# Working Through a Two-Helix Binder for TRAP

The target is the signal transduction protein TRAP from Jeotgalicoccus.

Target sequence: MYIHSTTGTINYLDTIFKEHDNLYFQANGENAVLYYEDSNNESMFKTKRSYKVINSMGELNDKLPLAVYHIPAYGTGKSTIISHLSDFAEKLKQARGLNAFRISQNIDGENYLVLLSFVELSAYHDFKDSDTFKNYLTMDVLKQFQNIEAMFQDYISTKLYFSLHEYREQMNELEDNY

Starting binder: QSLLQRFISLIRRFIKVARKLAKVIAEGDDSSESKKRKKRLGKWLRLLYSMIKDVGETLIFILEASSSSSRSQ

Every verdict on binding below, like every structure, comes from a computer prediction and not from a measurement.

## Position 61 and the inner face of helix 1

Would phenylalanine 61 to isoleucine be a gain or a loss for binding to the target? The starting binder is the first incumbent, the design each newcomer must beat. Its Phe61 sits on helix 2 and rests against the target's Met139, Lys143 and Met151.

Result: Neither one. Predicted binding is about the same, so the incumbent stays. Ile61 keeps Met139 but gives up Lys143 and Met151, while the binder's Arg13 gains a hydrogen bond to the target's Gly29 backbone. Isoleucine is smaller but still greasy, which may be why little changes.

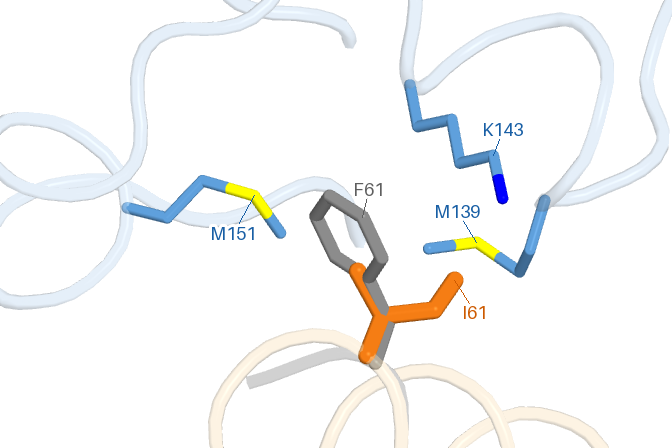
Phenylalanine 61 to isoleucine, old side chain in gray and new one in orange, with the target's Met139, Lys143 and Met151 in blue. In every panel, a dashed line is a polar contact in that particular model; the text counts only contacts that most of the models share.

After arginine 6 to valine, arginine 13 to methionine and lysine 23 to glutamate, does the binder bind the target more or less avidly? All three positions are on helix 1. Arg6 forms a salt bridge with the target's Glu30 and a hydrogen bond to the backbone of Thr158. Arg13 lies against Gly29, and Lys23 forms a salt bridge with Asp176.

Result: Less avidly, it seems, and by a wide predicted margin. The incumbent stays. The model can't place this binder with confidence, so there are no new contacts to read. Losing positive charge opposite Glu30 and Asp176 probably hurts, but the three substitutions can't be separated.

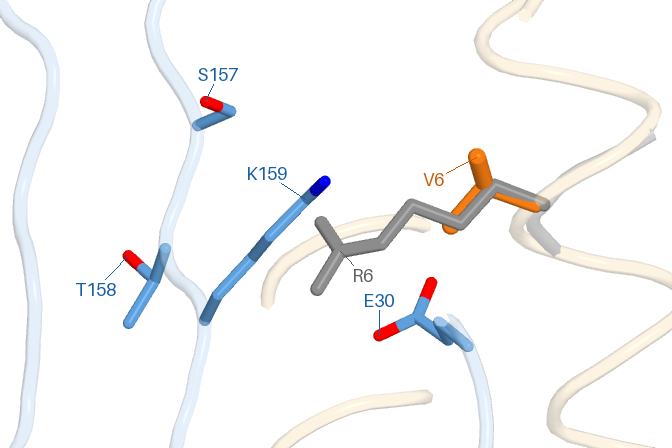
Arginine 6 to valine, laid onto the earlier design's pose, near the target's Glu30, Ser157, Thr158 and Lys159.

## The middle of helix 2 and the Asp176 corner

Would leucine 48 to tyrosine be a step backward for this binder? Leu48 is midway along helix 2 and has no steady contact with the target.

Result: No, a step forward. Binding is predicted to improve, and Tyr48 is carried into the new incumbent. It packs on the target's Gln170 and hydrogen-bonds to it. Nearby, the binder's Trp44 trades Phe162 for Glu173 and a hydrogen bond to Glu166, and Arg37 now reaches Glu173. Tyrosine offers both a ring and a hydroxyl, which probably suits a polar neighbor like glutamine better than leucine does.

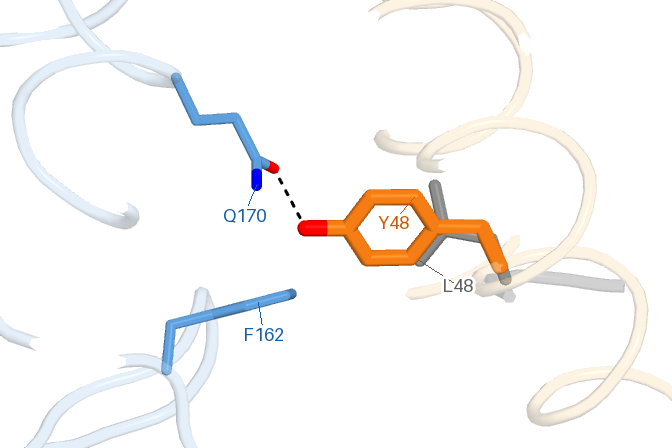
Leucine 48 to tyrosine, beside the target's Phe162 and Gln170.

Could I trouble you to assess whether lysine 23 to arginine turns this binder into a better or a worse binder? Lys23 is on helix 1 and, in the current incumbent, has no steady target contact.

Result: Neither; it stays comparable by prediction, and the incumbent keeps Lys23. Arg23 does form a salt bridge with the target's Asp176. Both side chains are positively charged, so the swap may simply offer little that is new.

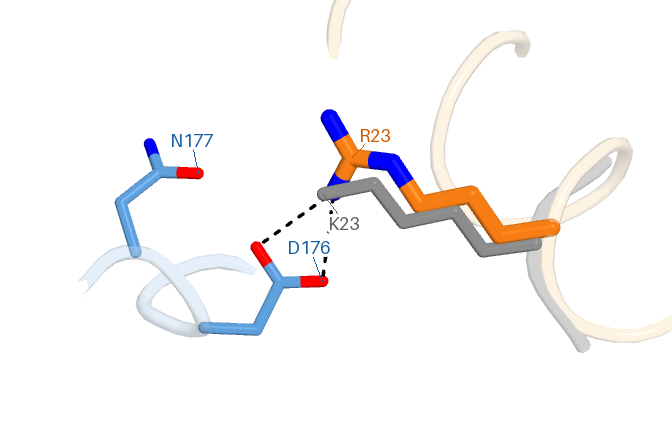
Lysine 23 to arginine, near the target's Asp176 and Asn177.

## Positions 47 and 58 on helix 2

Thinking about lysine 20 to isoleucine, leucine 47 to alanine and threonine 58 to glutamate for the binder. Worth it? Lys20, on helix 1, packs on the target's Glu173 and Leu174 and hydrogen-bonds to the backbone of Glu173. On helix 2, Leu47 nestles among Tyr124, His125, Leu160 and Phe162, and Thr58 rests on Met139.

Result: Probably, yes. A large gain in binding is predicted, and all three substitutions join the incumbent. Ile20 keeps Leu174, and Ala47 keeps only Phe162. Glu58 touches Met139 and Ser157 and hydrogen-bonds to both the side chain and the backbone of Thr158. The binder's Arg13 and Lys16 also settle closer to the target. Glu58's new polar contacts are a plausible source of the gain, though this design alone can't prove it.

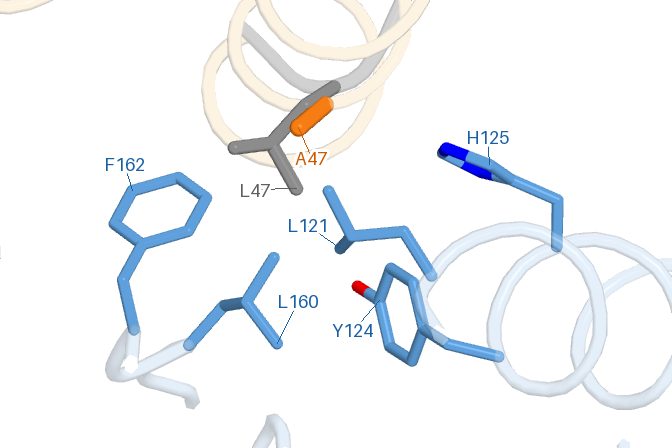
Leucine 47 to alanine, among the target's Leu121, Tyr124, His125, Leu160 and Phe162.

Would arginine 13 to serine, isoleucine 20 to valine and alanine 47 to valine be a gain or a loss for binding to the target? Arg13 packs on the target's Gly29 and Leu174, Ile20 on Leu174, and Ala47 on Phe162.

Result: A loss, by prediction, and the incumbent stays. Val47 reaches Leu121, His125, Leu160 and Phe162, and Val20 holds Leu174, but Ser13 touches nothing steadily. Lys16, Ser50 and Met51 of the binder each lose a contact as well. The extra greasy contact at 47 apparently doesn't cover those losses, though which substitution causes them is unclear.

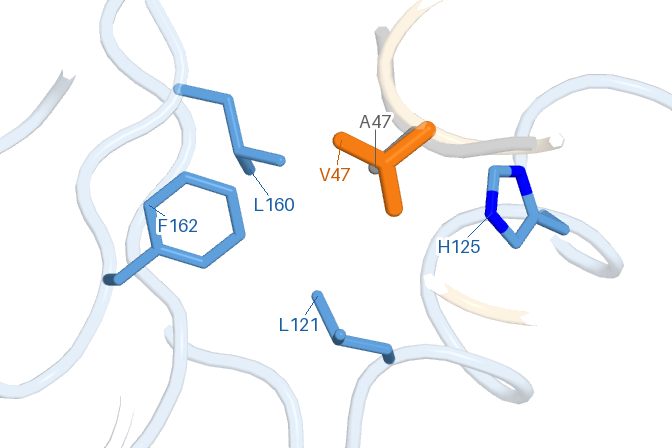
Alanine 47 to valine, facing the target's Leu121, His125, Leu160 and Phe162.

After glutamate 58 to leucine, does the binder bind the target more or less avidly? Glu58 packs on the target's Met139 and Ser157 and hydrogen-bonds to Thr158, side chain and backbone alike.

Result: Less avidly, it seems, and the predicted drop is large. The incumbent keeps Glu58. No trustworthy placement of the variant emerges, so its contacts stay unknown. This substitution stands alone, so the loss belongs to it. Leucine can't form the hydrogen bonds that glutamate's side chain makes, which is the likely reason.

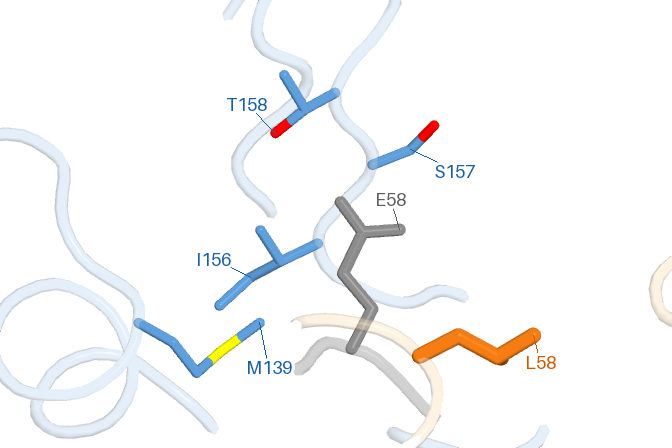
Glutamate 58 to leucine, laid onto the earlier design's pose, near the target's Met139, Ile156, Ser157 and Thr158.

## The Leu174 and Tyr178 end of the target

Would lysine 16 to tyrosine, tryptophan 44 to methionine and alanine 47 to aspartate be a step backward for this binder? Lys16, on helix 1, packs on the target's Leu174 and Tyr178. Trp44, on helix 2, lies across Glu166, Glu169, Gln170 and Glu173, with a hydrogen bond to Glu166. Ala47 sits on Phe162.

Result: Yes, binding worsens, and by a lot in the prediction. The incumbent stays. The pose is too uncertain to show new contacts. A charged aspartate facing Phe162 and the loss of the broad tryptophan ring both look costly, but the blame can't be divided.

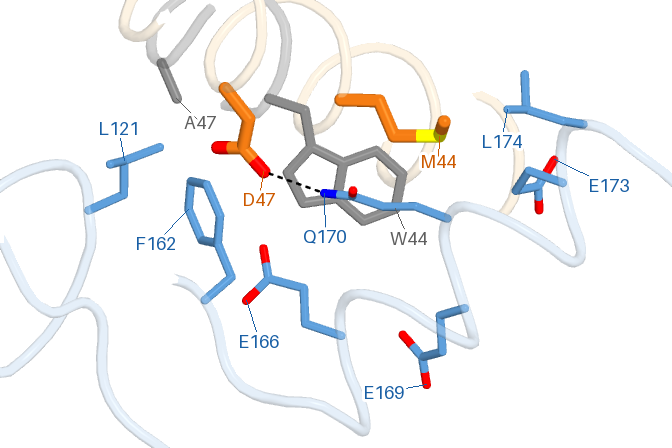
Tryptophan 44 to methionine and alanine 47 to aspartate, with the target's Leu121, Phe162, Glu166, Glu169, Gln170, Glu173 and Leu174.

Could I trouble you to assess whether lysine 16 to methionine, arginine 37 to tyrosine and phenylalanine 61 to tyrosine turn this binder into a better or a worse binder? Lys16 packs on the target's Leu174 and Tyr178. Arg37, on helix 2, forms a salt bridge with Glu173. Phe61 touches Met139, Lys143, Gln146 and Met151.

Result: A worse binder, by prediction, so the incumbent stays. Met16 and Tyr61 keep their predecessors' contacts, and Tyr37 hydrogen-bonds to Glu173. The binder's Arg40, however, loses its own salt bridge with Glu173. Weaker charge pairing at Glu173 may explain the result, but the three substitutions came together.

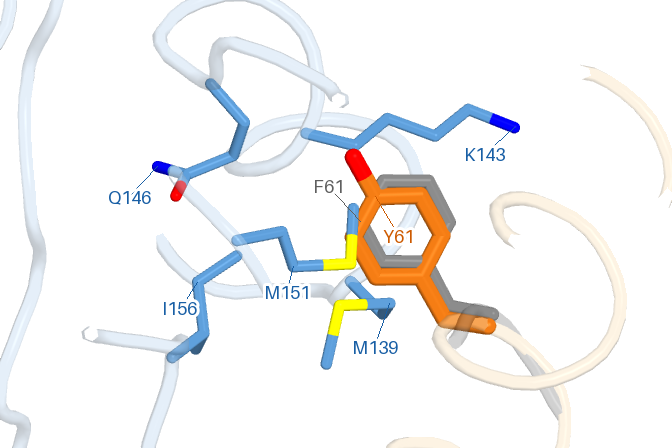
Phenylalanine 61 to tyrosine, near the target's Met139, Lys143, Gln146, Met151 and Ile156.

Thinking about arginine 6 to glutamate, lysine 16 to tyrosine and aspartate 54 to glutamate for the binder. Worth it? Arg6 touches the target's Glu30, Lys159 and the Thr158 backbone. Lys16 packs on Leu174 and Tyr178. Asp54, on helix 2, forms a salt bridge with Lys128 and packs on Thr158.

Result: Probably not; binding is predicted to fall, and the incumbent stays. Glu6 pairs with Lys159 instead of Glu30, Tyr16 keeps both its neighbors, and Glu54 holds Lys128 but leaves Thr158. Placing a negative charge near Glu30 is a likely cost, though not one this design isolates.

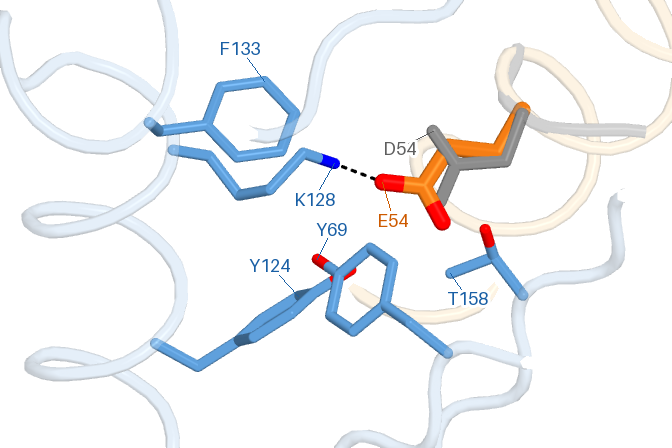
Aspartate 54 to glutamate, near the target's Tyr69, Tyr124, Lys128, Phe133 and Thr158.

## The Glu30 corner and the charged rim

Would arginine 6 to lysine, isoleucine 20 to valine and tyrosine 48 to asparagine be a gain or a loss for binding to the target? Arg6 engages the target's Glu30, Lys159 and the Thr158 backbone, Ile20 packs on Leu174, and Tyr48 packs on Phe162 and Gln170 with a hydrogen bond to the latter.

Result: A loss, and a large one in the prediction. The incumbent stays. The model is unsure where this binder sits, so nothing can be said of new contacts. Asparagine has no ring to cover Phe162, which may matter, but the share of each substitution is unknown.

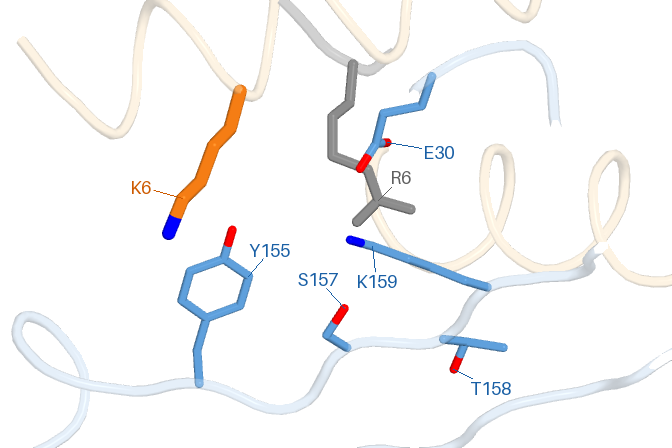
Arginine 6 to lysine, laid onto the earlier design's pose, near the target's Glu30, Tyr155, Ser157, Thr158 and Lys159.

After lysine 16 to phenylalanine, lysine 43 to phenylalanine and aspartate 54 to asparagine, does the binder bind the target more or less avidly? Lys16 packs on the target's Leu174 and Tyr178, Lys43 on helix 2 only grazes Leu121 and His125, and Asp54 pairs with Lys128 and packs on Thr158.

Result: Less avidly, it seems, so the incumbent stays. Phe16 keeps Leu174 but loses Tyr178. Phe43 packs on Leu121 and Phe162, and Asn54 hydrogen-bonds to Tyr124 and Lys128. Meanwhile Trp44 loses its hydrogen bond to Glu166 and its packing on Glu169 and Glu173. That disturbance may outweigh the new contacts, whichever substitution causes it.

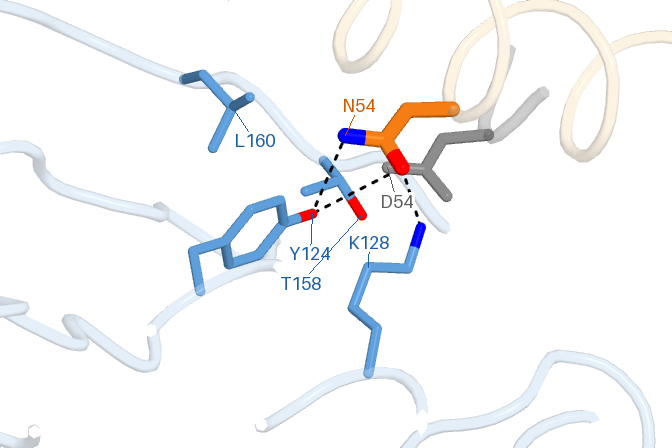
Aspartate 54 to asparagine, near the target's Tyr124, Lys128, Thr158 and Leu160.

Would glutamine 1 to arginine, arginine 6 to aspartate and arginine 37 to asparagine be a step backward for this binder? Gln1, in the loop before helix 1, lightly brushes the target's Glu30. Arg6 forms a salt bridge with Glu30, and Arg37 forms one with Glu173.

Result: Yes, binding worsens in the prediction, and the incumbent stays. Arg1 takes up a salt bridge with Glu30, Asp6 pairs with Lys159, and Asn37 keeps only a hydrogen bond to Glu173. Lys16 loses Leu174 and Tyr178. Arg1 apparently doesn't make up for the positive charges removed at 6 and 37.

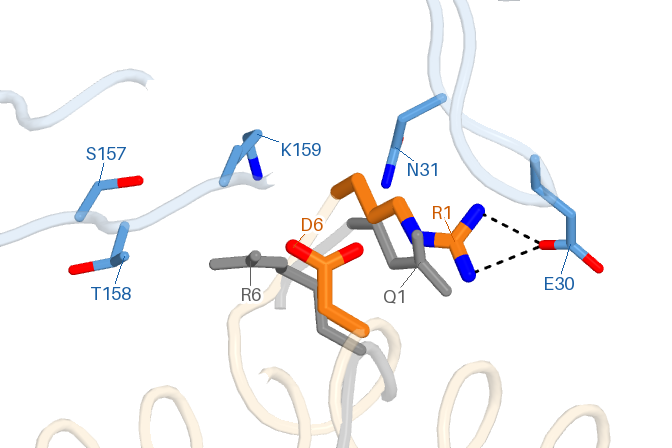
Glutamine 1 to arginine and arginine 6 to aspartate, near the target's Glu30, Asn31, Ser157, Thr158 and Lys159.

## Ring positions and the margins

Could I trouble you to assess whether tryptophan 44 to tyrosine, glutamate 58 to isoleucine and serine 66 to methionine turn this binder into a better or a worse binder? Trp44 spans the target's Glu166, Glu169, Gln170 and Glu173. Glu58 hydrogen-bonds to Thr158, and Ser66, near the end of helix 2, is only marginally in touch with Phe152.

Result: A worse binder, with a large predicted loss. The incumbent stays, and the variant has no reliable pose to inspect. Isoleucine, like leucine, can't replace glutamate's hydrogen bonds, so position 58 is a likely contributor; the parts played by 44 and 66 remain open.

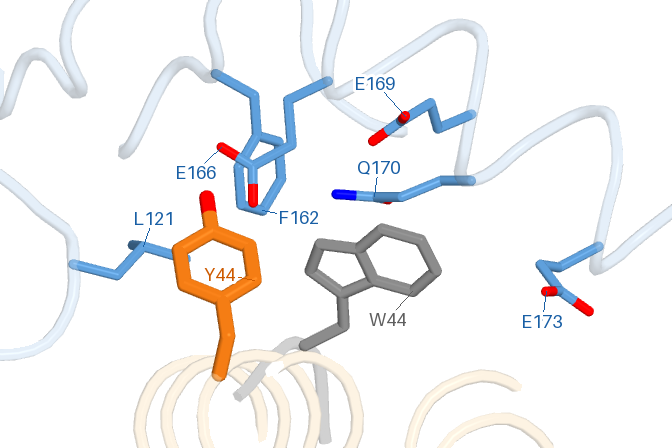
Tryptophan 44 to tyrosine, laid onto the earlier design's pose, with the target's Leu121, Phe162, Glu166, Glu169, Gln170 and Glu173.

Thinking about glutamine 1 to phenylalanine for the binder. Worth it? Gln1 has only a faint contact with the target's Glu30.

Result: Not for binding; no change expected. The incumbent stays. Phe1 finds no steady partner, and Lys16 loses its packing on Tyr178. A residue that contributes little can probably be exchanged at little cost.

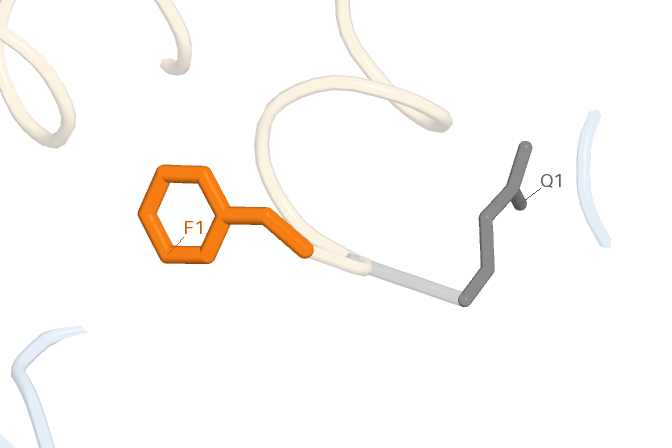
Glutamine 1 to phenylalanine, the old binder laid onto the new pose, with no target residue close enough to draw.

Would valine 17 to phenylalanine, glycine 42 to alanine and phenylalanine 61 to tyrosine be a gain or a loss for binding to the target? Val17, on helix 1, barely meets the target's Leu174. Gly42, on helix 2, has no steady contact. Phe61 packs on Met139, Lys143, Gln146 and Met151.

Result: A gain, by prediction, and all three substitutions enter the new incumbent. Phe17 packs on Gln170 and Leu174, Ala42 still touches nothing, and Tyr61 keeps its predecessor's contacts. Ile20 moves from Leu174 to Tyr178, while Leu41 and Ala47 gain Glu173 and Leu121. The larger ring at 17 probably helps fill space by Leu174, though the trio was never split.

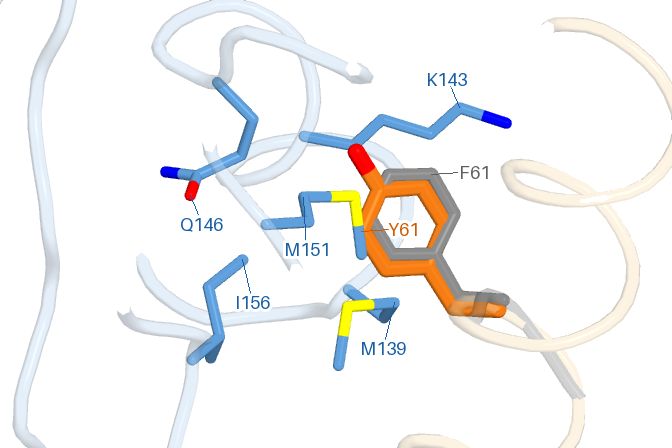
Phenylalanine 61 to tyrosine, near the target's Met139, Lys143, Gln146, Met151 and Ile156.

After glutamate 27 to leucine, does the binder bind the target more or less avidly? Glu27, toward the end of helix 1, has no steady target contact.

Result: Apparently neither; predicted binding looks unchanged, and the incumbent stays. Leu27 has no steady contact either, which fits the flat result.

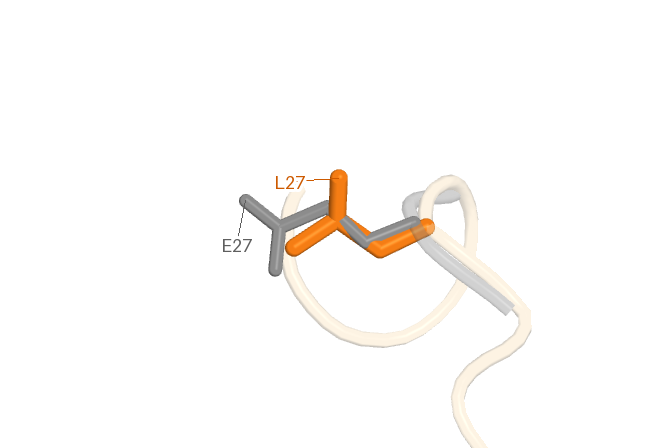
Glutamate 27 to leucine, with no target residue close enough to draw.

## The final design and what this target wants

The overall best is the incumbent carrying Phe17, Ile20, Ala42, Ala47, Tyr48, Glu58 and Tyr61, predicted to bind far better than the starting design.

Final binder: QSLLQRFISLIRRFIKFARILAKVIAEGDDSSESKKRKKRLAKWLRAYYSMIKDVGEELIYILEASSSSSRSQ

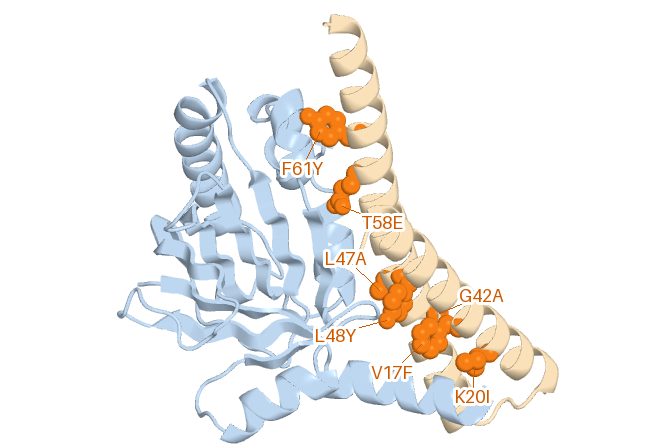
The whole final complex, target in pale blue and binder in pale orange, with side chains that differ from the start shown as orange spheres.

The predictions favor glutamate at 58, where it hydrogen-bonds to the target's Thr158. Leucine alone there brings a large predicted loss, so greasy side chains are best avoided. They also favor tyrosine at 48, a ring with a hydroxyl beside Gln170; that gain, too, comes from a single substitution.

Other lessons rest on substitutions made together and are less certain. Arginine at 6 suits Glu30 and the Thr158 backbone, and every design that replaces it is predicted to do worse. The same holds for Trp44 along the Glu166 to Glu173 stretch, for Arg37 opposite Glu173, and for Asp54 opposite Lys128. Lys16, by Leu174 and Tyr178, is also best left alone on present evidence. At 47, small alanine sits in the best design, while valine and aspartate appear only in losing ones. Near Leu174 and Tyr178, Phe17 and Ile20 supply greasy surface.

Position 61 is more forgiving: isoleucine changes little, and tyrosine appears in both a losing and a winning design. Positions 1, 23 and 27 seem to offer little, at least for the single substitutions tried. The broad advice is to match the target's charges, keep the rings, and not to count a new contact as a gain when it may disturb its neighbors.